# Reshaping a nanobody against ribosomal silencing factor RsfS

A tryptophan projects from a helix of the target, ribosomal silencing factor RsfS, offering both a broad aromatic face and a hydrogen-bond donor. The starting nanobody meets it with CDR2, while CDR1 and CDR3 lie against the target's strands.

Target sequence: MQNEELVQLAVAALEDMKAKDITVIDVRGKTSVTDFMVIASGTSSRHVKSLADNVLEKVKEQGVRPIGSEGLDSGEWALLDLGDVVVHAMQVATRQFYDLERLWQGAEQSRAQHGGTQGYEPPDFDKE

Starting nanobody: EVQLVESGGGLVQAGGSLRLSCVASGILFRISVLAWYRQPPGNERDWVATILLEDTDYADSVKGRFTVSRDNAKNTLYLQMNSLEPEDTATYYCWDLKNKIWGQGTLVTVSS

The two are predicted to dock like this:
Amino acid sequence: MQNEELVQLAVAALEDMKAKDITVIDVRGKTSVTDFMVIASGTSSRHVKSLADNVLEKVKEQGVRPIGSEGLDSGEWALLDLGDVVVHAMQVATRQFYDLERLWQGAEQSRAQHGGTQGYEPPDFDKE
Amino acid sequence: EVQLVESGGGLVQAGGSLRLSCVASGILFRISVLAWYRQPPGNERDWVATILLEDTDYADSVKGRFTVSRDNAKNTLYLQMNSLEPEDTATYYCWDLKNKIWGQGTLVTVSS
Repeated sequence: MQNEELVQLAVAALEDMKAKDITVIDVRGKTSVTDFMVIASGTSSRHVKSLADNVLEKVKEQGVRPIGSEGLDSGEWALLDLGDVVVHAMQVATRQFYDLERLWQGAEQSRAQHGGTQGYEPPDFDKE
Repeated sequence: EVQLVESGGGLVQAGGSLRLSCVASGILFRISVLAWYRQPPGNERDWVATILLEDTDYADSVKGRFTVSRDNAKNTLYLQMNSLEPEDTATYYCWDLKNKIWGQGTLVTVSS
């Protein structure tokens, strides 16, 4: 399956389960690790899990073998590795806290947009 | 289970170089957000660097001297430290953002 078709399939599966704020980031010009990152929000842990499960189900039905997944049990942040597409299904508050779009749009672009603060320092640094 | 194991620390003279390793297991390493932190003796942990895919960011205090890289085939994150200063003395930790887990740390001592 071509990577753009895989993106469309993942997005359709997220829309099926009423995902909020679906964002697709093209990283083909930035890295060779993957081609697209898809970020979507769910309203609860169960909603996030259902988003991730439906993506996995729909891509498997089309013969795509997922490389792996993390975080489906907790439902705070489900991460799906589909190879050419990486899917993040997150609760709204979790997505806002980590500001993942800043990370995945590239460090230099992200710093320019945020007024020249140095790099991405993870937001939970002060907890231990 | 998620595990991060740092190694490569030791005693080095000022101006020297050292390469740290962090071997990860139980995570989707190639797409994970990973970071290096350091904790100087008697102080709080300080952010050093972050890596996502092939993009890297550094704290001002190490920019130009430290380089983060990763080997996805070995699930290993590296920190190349050059032009070391006594102020770089600390226990260095790798960190996995999503799972919020630290490694055990590796001690770097830079003598004058």

All structures and binding effects described here come from computation, and none was measured at the bench. Residues are numbered sequentially along each chain, without an antibody scheme. Each mutant is made from the running best and compared with it.

## L97W

L97W is predicted to impair binding. In CDR3, the leucine rests against target W77, Y98 and P122. Tryptophan reaches further, to target L100, L103, E121 and P123, but leaves W77. Its double ring may fit poorly despite touching more surface.

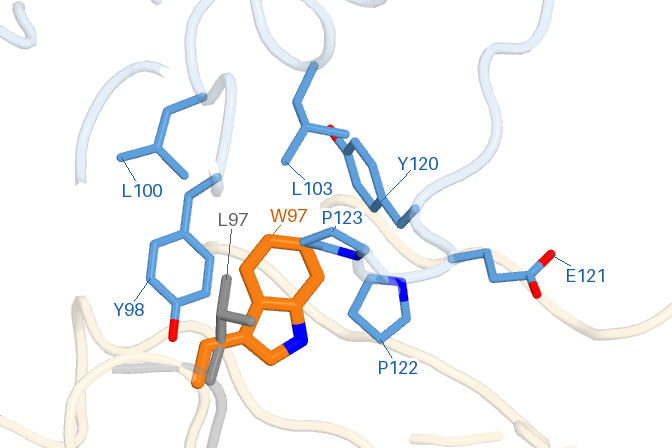
L97W, with the old side chain gray, the new one orange and target residues, including Y98, L100 and P122, blue. These views use one predicted model apiece and draw its polar contacts as dashes; the text goes by what most predictions agree on, which may be fewer bonds.

## T50S/D55S/K100L

This mutant is inferior by the score. In CDR2, S50 loses the threonine's hydrogen bond to the target Y120 backbone, while S55 meets target W104. In CDR3, the new leucine finds target F125. The lost bond may outweigh the added packing, but the changes cannot be separated.

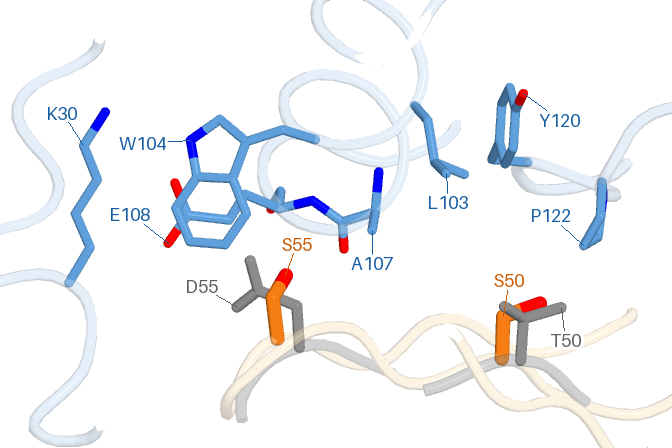
D55S and T50S beside target W104, Y120 and P122.

## I31V/D55L

I31V/D55L brings a predicted gain and becomes the running best. Valine in CDR1 keeps the isoleucine's contacts with target L79, D81 and V86. In CDR2, an aspartate that hardly reached the target gives way to a leucine lying against target W104. Covering that aromatic face with a nonpolar side chain is the likelier source of the gain.

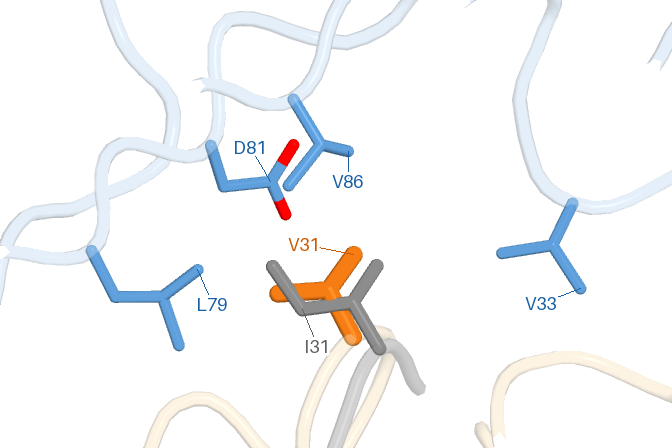
I31V among target L79, D81 and V86.

## L52S/D57N/K98L

Together, these changes are predicted to improve binding, and all are carried forward. Binder S52 gives up the leucine's contact with target M37 but forms a hydrogen bond to W104. Binder N57 preserves the bond to the target Y120 backbone. In CDR3, L98 still lies against target E70, W77 and L79, without the lysine's salt bridge to E70 or its bond to the W77 backbone. In this combination, those polar links appear dispensable.

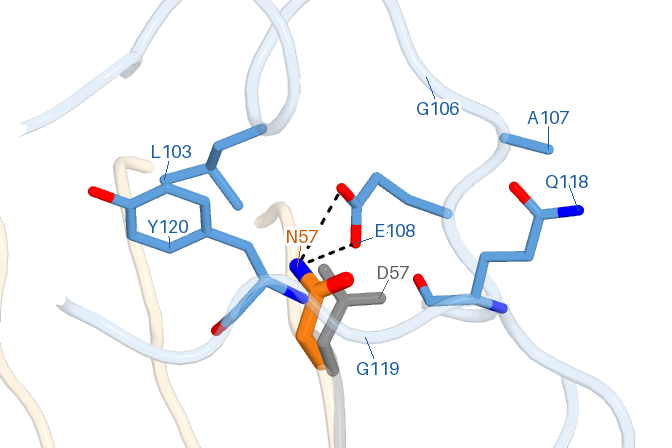
D57N near target L103, G119 and Y120.

## S52R/L97V

A large predicted loss follows S52R/L97V. Arginine stays against target L103 but loses the serine's hydrogen bond to W104. Valine exchanges target P122 for F125, and its backbone no longer bonds to target Y98. Either change could be responsible.

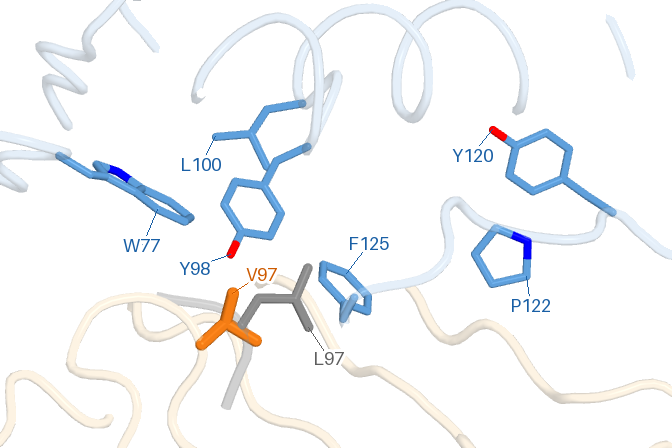
L97V with target W77, Y98, P122 and F125.

## L97I/L98Y

By the score, L97I/L98Y is inferior. The new tyrosine adds hydrogen bonds to the target backbone at E70, G71 and W77. Isoleucine, however, loses contact with target W77 and the backbone bond to target Y98. Extra hydrogen bonds do not guarantee a better design.

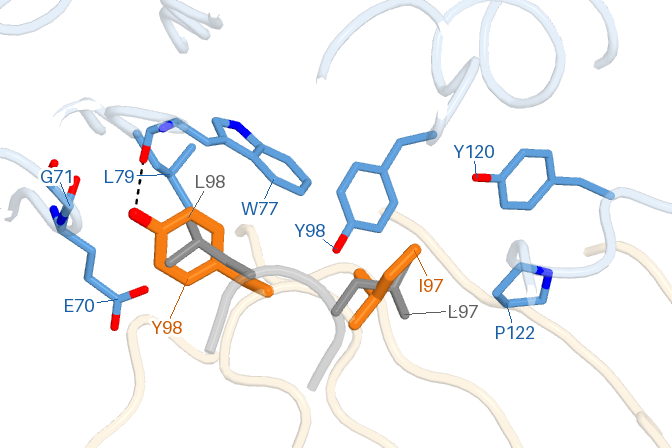
L98Y and L97I against target E70, G71, W77 and Y98.

## S32A

S32A leaves predicted binding about the same and is not kept. This CDR1 serine only grazes target E70, and alanine makes no lasting contact, so there seems little to lose.

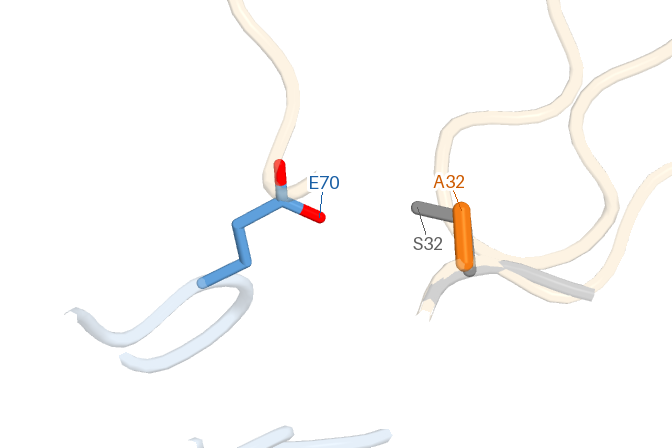
S32A near target E70.

## K100A

The score is essentially unmoved by K100A, and lysine stays. Alanine gives up a salt bridge to target E76 and contact with F125. Binder Y37 picks up F125, which may compensate, or the salt bridge may simply be worth little.

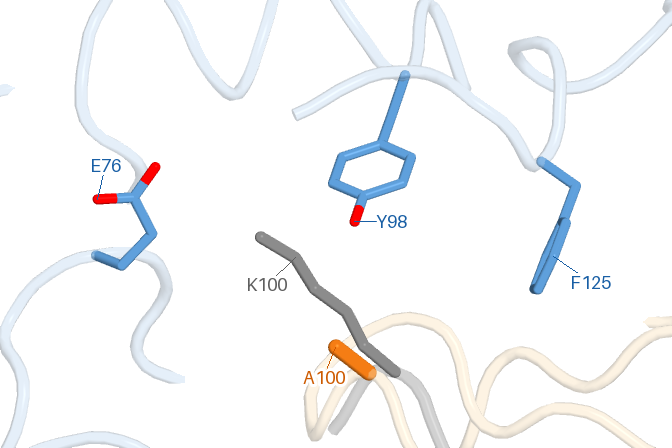
K100A with target E76, Y98 and F125.

## L55G

L55G is predicted to impair binding severely. Leucine lies against target K30 and W104, whereas glycine holds neither, and the nanobody shifts on the target. This single change supports the idea that the leucine anchors CDR2, although glycine's flexibility may also contribute.

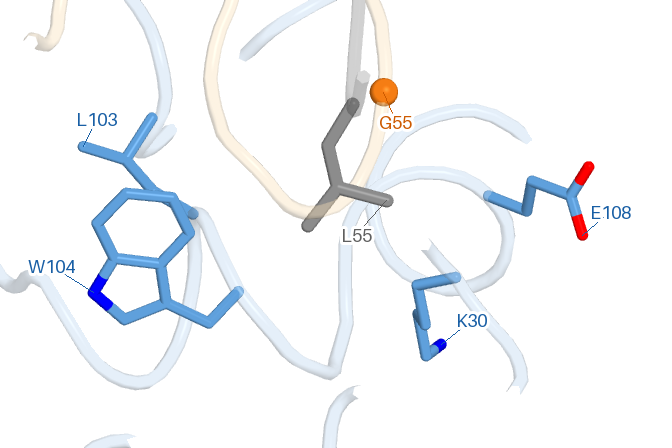
L55G beside target K30, L103 and W104.

## Y58D/L97G/L98I

This combination gives a predicted loss. Binder I98 keeps the leucine's partners, and position 58 in CDR2 had little contact to begin with. Glycine at 97 surrenders most of the packing against target W77, Y98 and P122, making it the likeliest cause.

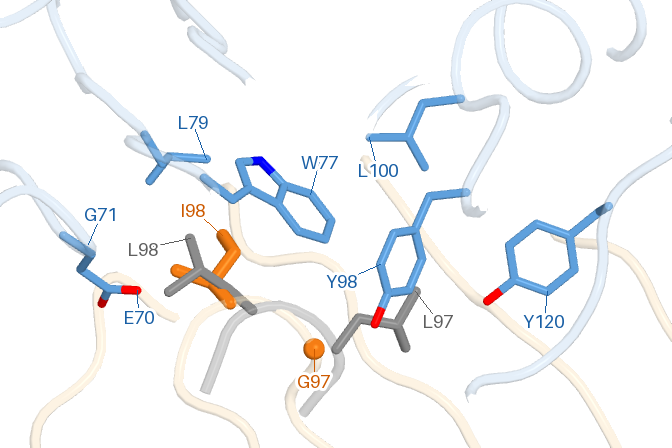
L98I and L97G with target E70, W77, L79 and Y98.

## V31N/E54N/N57I

V31N/E54N/N57I scores as inferior. Binder N31 gains a hydrogen bond to target D81, but N54 in CDR2 loses the glutamate's bonds to target T31 and S32, and I57 loses the bond to the target Y120 backbone. One new polar link probably cannot repay those losses.

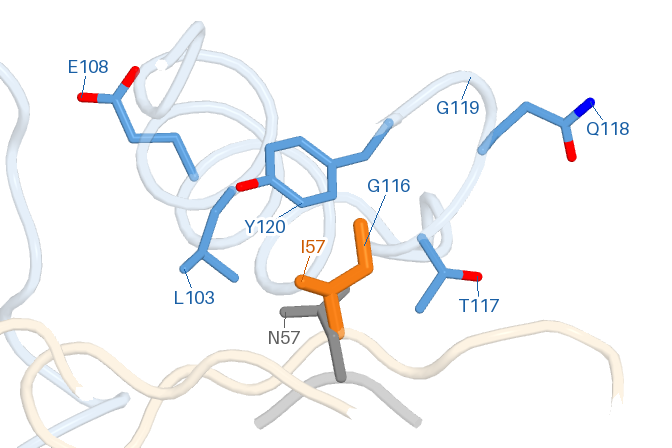
N57I near target L103, T117 and Y120.

## Y58E

Y58E makes no appreciable difference to predicted binding and is set aside. The tyrosine merely brushes target G119, and glutamate finds no steady partner, consistent with a position at the rim of the interface.

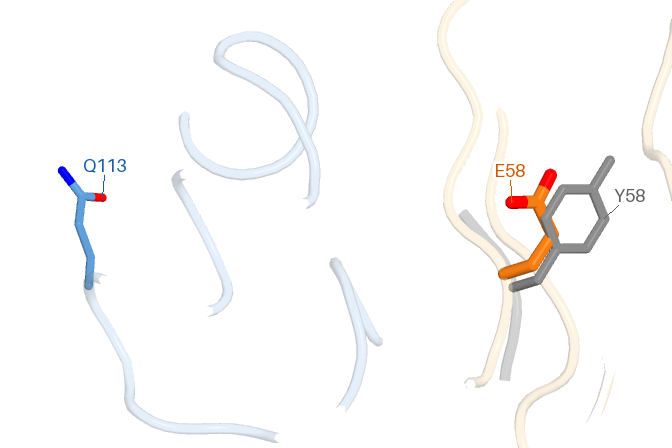
Y58E with target Q113.

## G26K/L28S/S32P

These CDR1 changes are predicted to impair binding. Binder L28 spans target G68, S69, E70 and L79 and makes a backbone hydrogen bond to E70, all of which serine abandons. The new proline reaches target L79, while the lysine engages nothing. Losing the leucine is the most plausible explanation, though it is not tested alone.

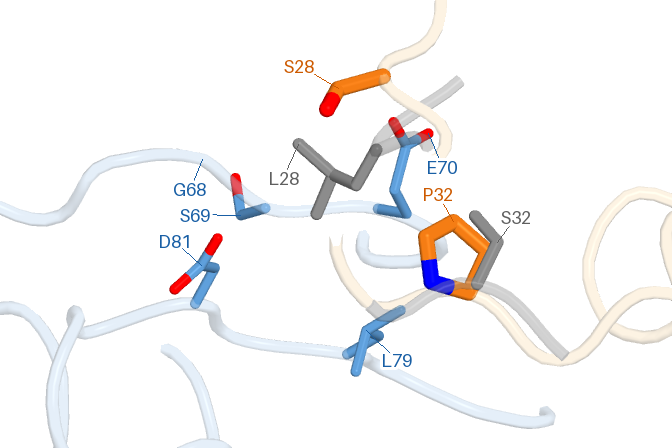
L28S and S32P along target G68, S69, E70 and L79.

## L53K

The result of L53K is a predicted loss. This CDR2 leucine nestles among target T31, V33, T34 and M37. Lysine keeps M37 and hydrogen-bonds to T34, but the other packing goes, as does the bond from binder E54 to target T31. The patch seems to prefer a branched hydrocarbon to a long, charged chain.

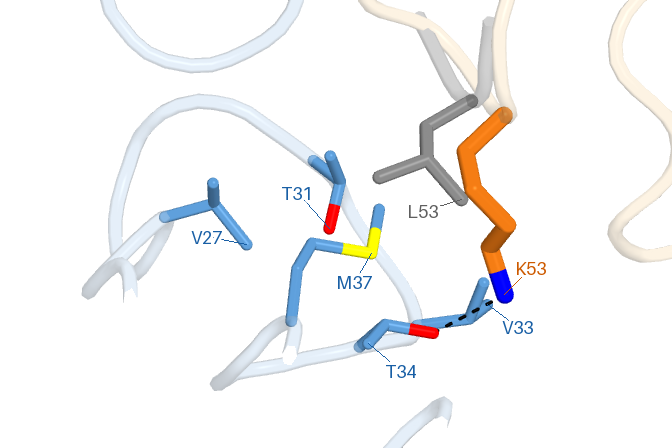
L53K among target T31, V33, T34 and M37.

## L97Y

L97Y is superior by the score and becomes the running best. Tyrosine keeps the leucine's packing with target W77 and Y98, trades P122 for L100, and hydrogen-bonds to target Y120. The gain comes despite lost bonds, including those from binder T50 to target Y120 and from binder E54 to target S32. Unlike tryptophan, a single ring with a hydroxyl seems able to hold W77 while bonding to Y120.

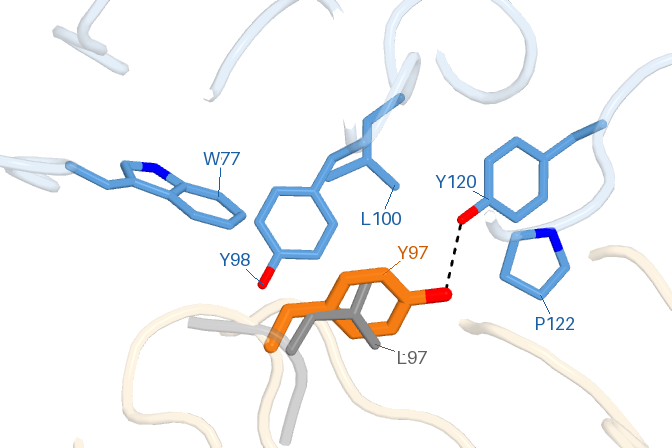
L97Y with target W77, Y98, L100 and Y120.

## S52R

On its own, S52R produces a large predicted loss. Arginine touches target L103 and W104 and bonds to the L103 backbone, but the serine's hydrogen bond to W104 disappears again. Binder L55 also loses target L103. A small polar residue appears to suit this spot, and arginine may well have driven the S52R/L97V result.

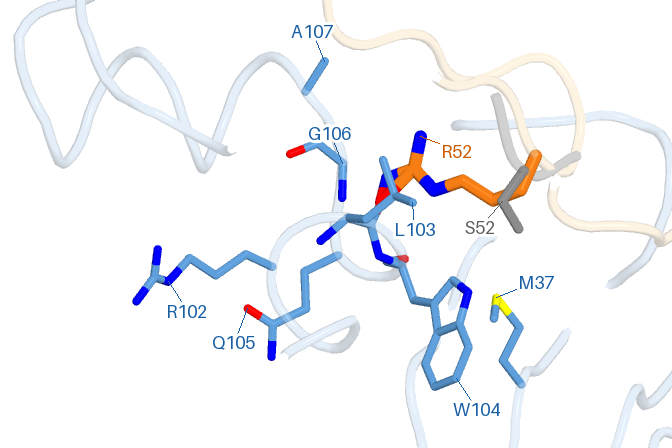
S52R beside target L103 and W104.

## V31I

Reversing an earlier change with V31I leaves the score about level, so valine remains. Both side chains contact target L79, D81 and V86. Their equivalence here suggests that D55L supplied the gain in I31V/D55L.

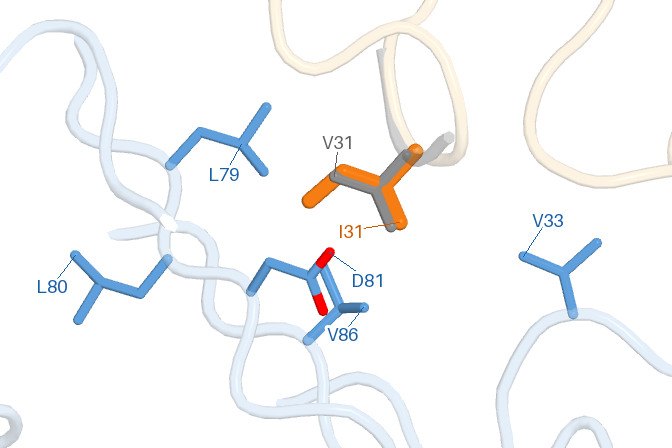
V31I among target L79, D81 and V86.

## E54Y

E54Y is far inferior by the score. Glutamate hydrogen-bonds to target T31 and the S32 backbone. Tyrosine instead leans on target V27, K30 and T31 and bonds to the W104 backbone. The nanobody shifts, and its N57 loses the bond to target Y120. The glutamate's grip on the target loop probably helps set the binder's orientation.

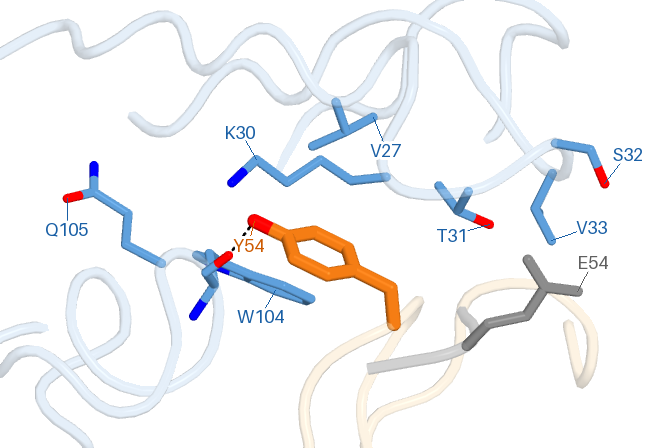
E54Y with target V27, K30, T31, S32 and W104.

## I27L

Predicted binding is much the same with I27L, which is not adopted. Either CDR1 side chain only skims target E70, so its branching seems to matter little.

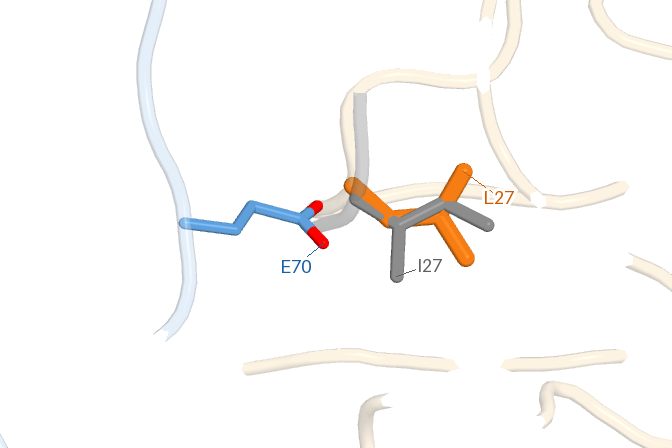
I27L near target E70.

## The resulting design

The overall best carries I31V/L52S/D55L/D57N/L97Y/K98L. It is predicted to bind far better than the starting nanobody, and its interface is modelled with confidence.

Final sequence: EVQLVESGGGLVQAGGSLRLSCVASGILFRVSVLAWYRQPPGNERDWVATISLELTNYADSVKGRFTVSRDNAKNTLYLQMNSLEPEDTATYYCWDYLNKIWGQGTLVTVSS

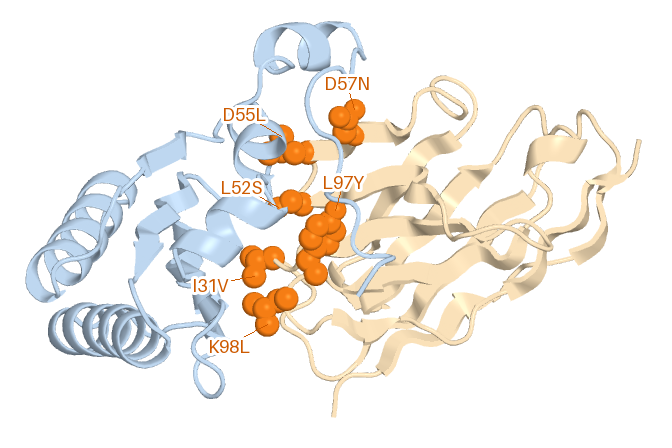
The final complex, with the target pale blue, the binder pale orange and the side chains that differ from the start as orange spheres.

## What RsfS wants from a binder

Around target W104, the predictions favor a small hydrogen-bonding serine at binder position 52 and a nonpolar leucine at 55. Between them, binder L53 covers the patch around target V33 and M37, and binder E54 hydrogen-bonds to the adjoining loop.

On the target's strands, they favor tyrosine at binder position 97, packed against target W77 and reaching across to Y120. Leucines at binder positions 28 and 98 cover target E70 and L79, although the evidence for them comes from combined changes. Binder position 31 accepts valine or isoleucine, and asparagine at 57 keeps a bond to the target Y120 backbone. The single changes tried at binder positions 27, 32, 58 and 100 make little difference.

The predictions weigh most heavily against binder arginine at 52, glycine at 55 and tyrosine at 54, and also disfavor lysine at 53 and tryptophan at 97. Larger side chains often find new contacts on this target, but those contacts seldom make up for the packing and hydrogen bonds they displace.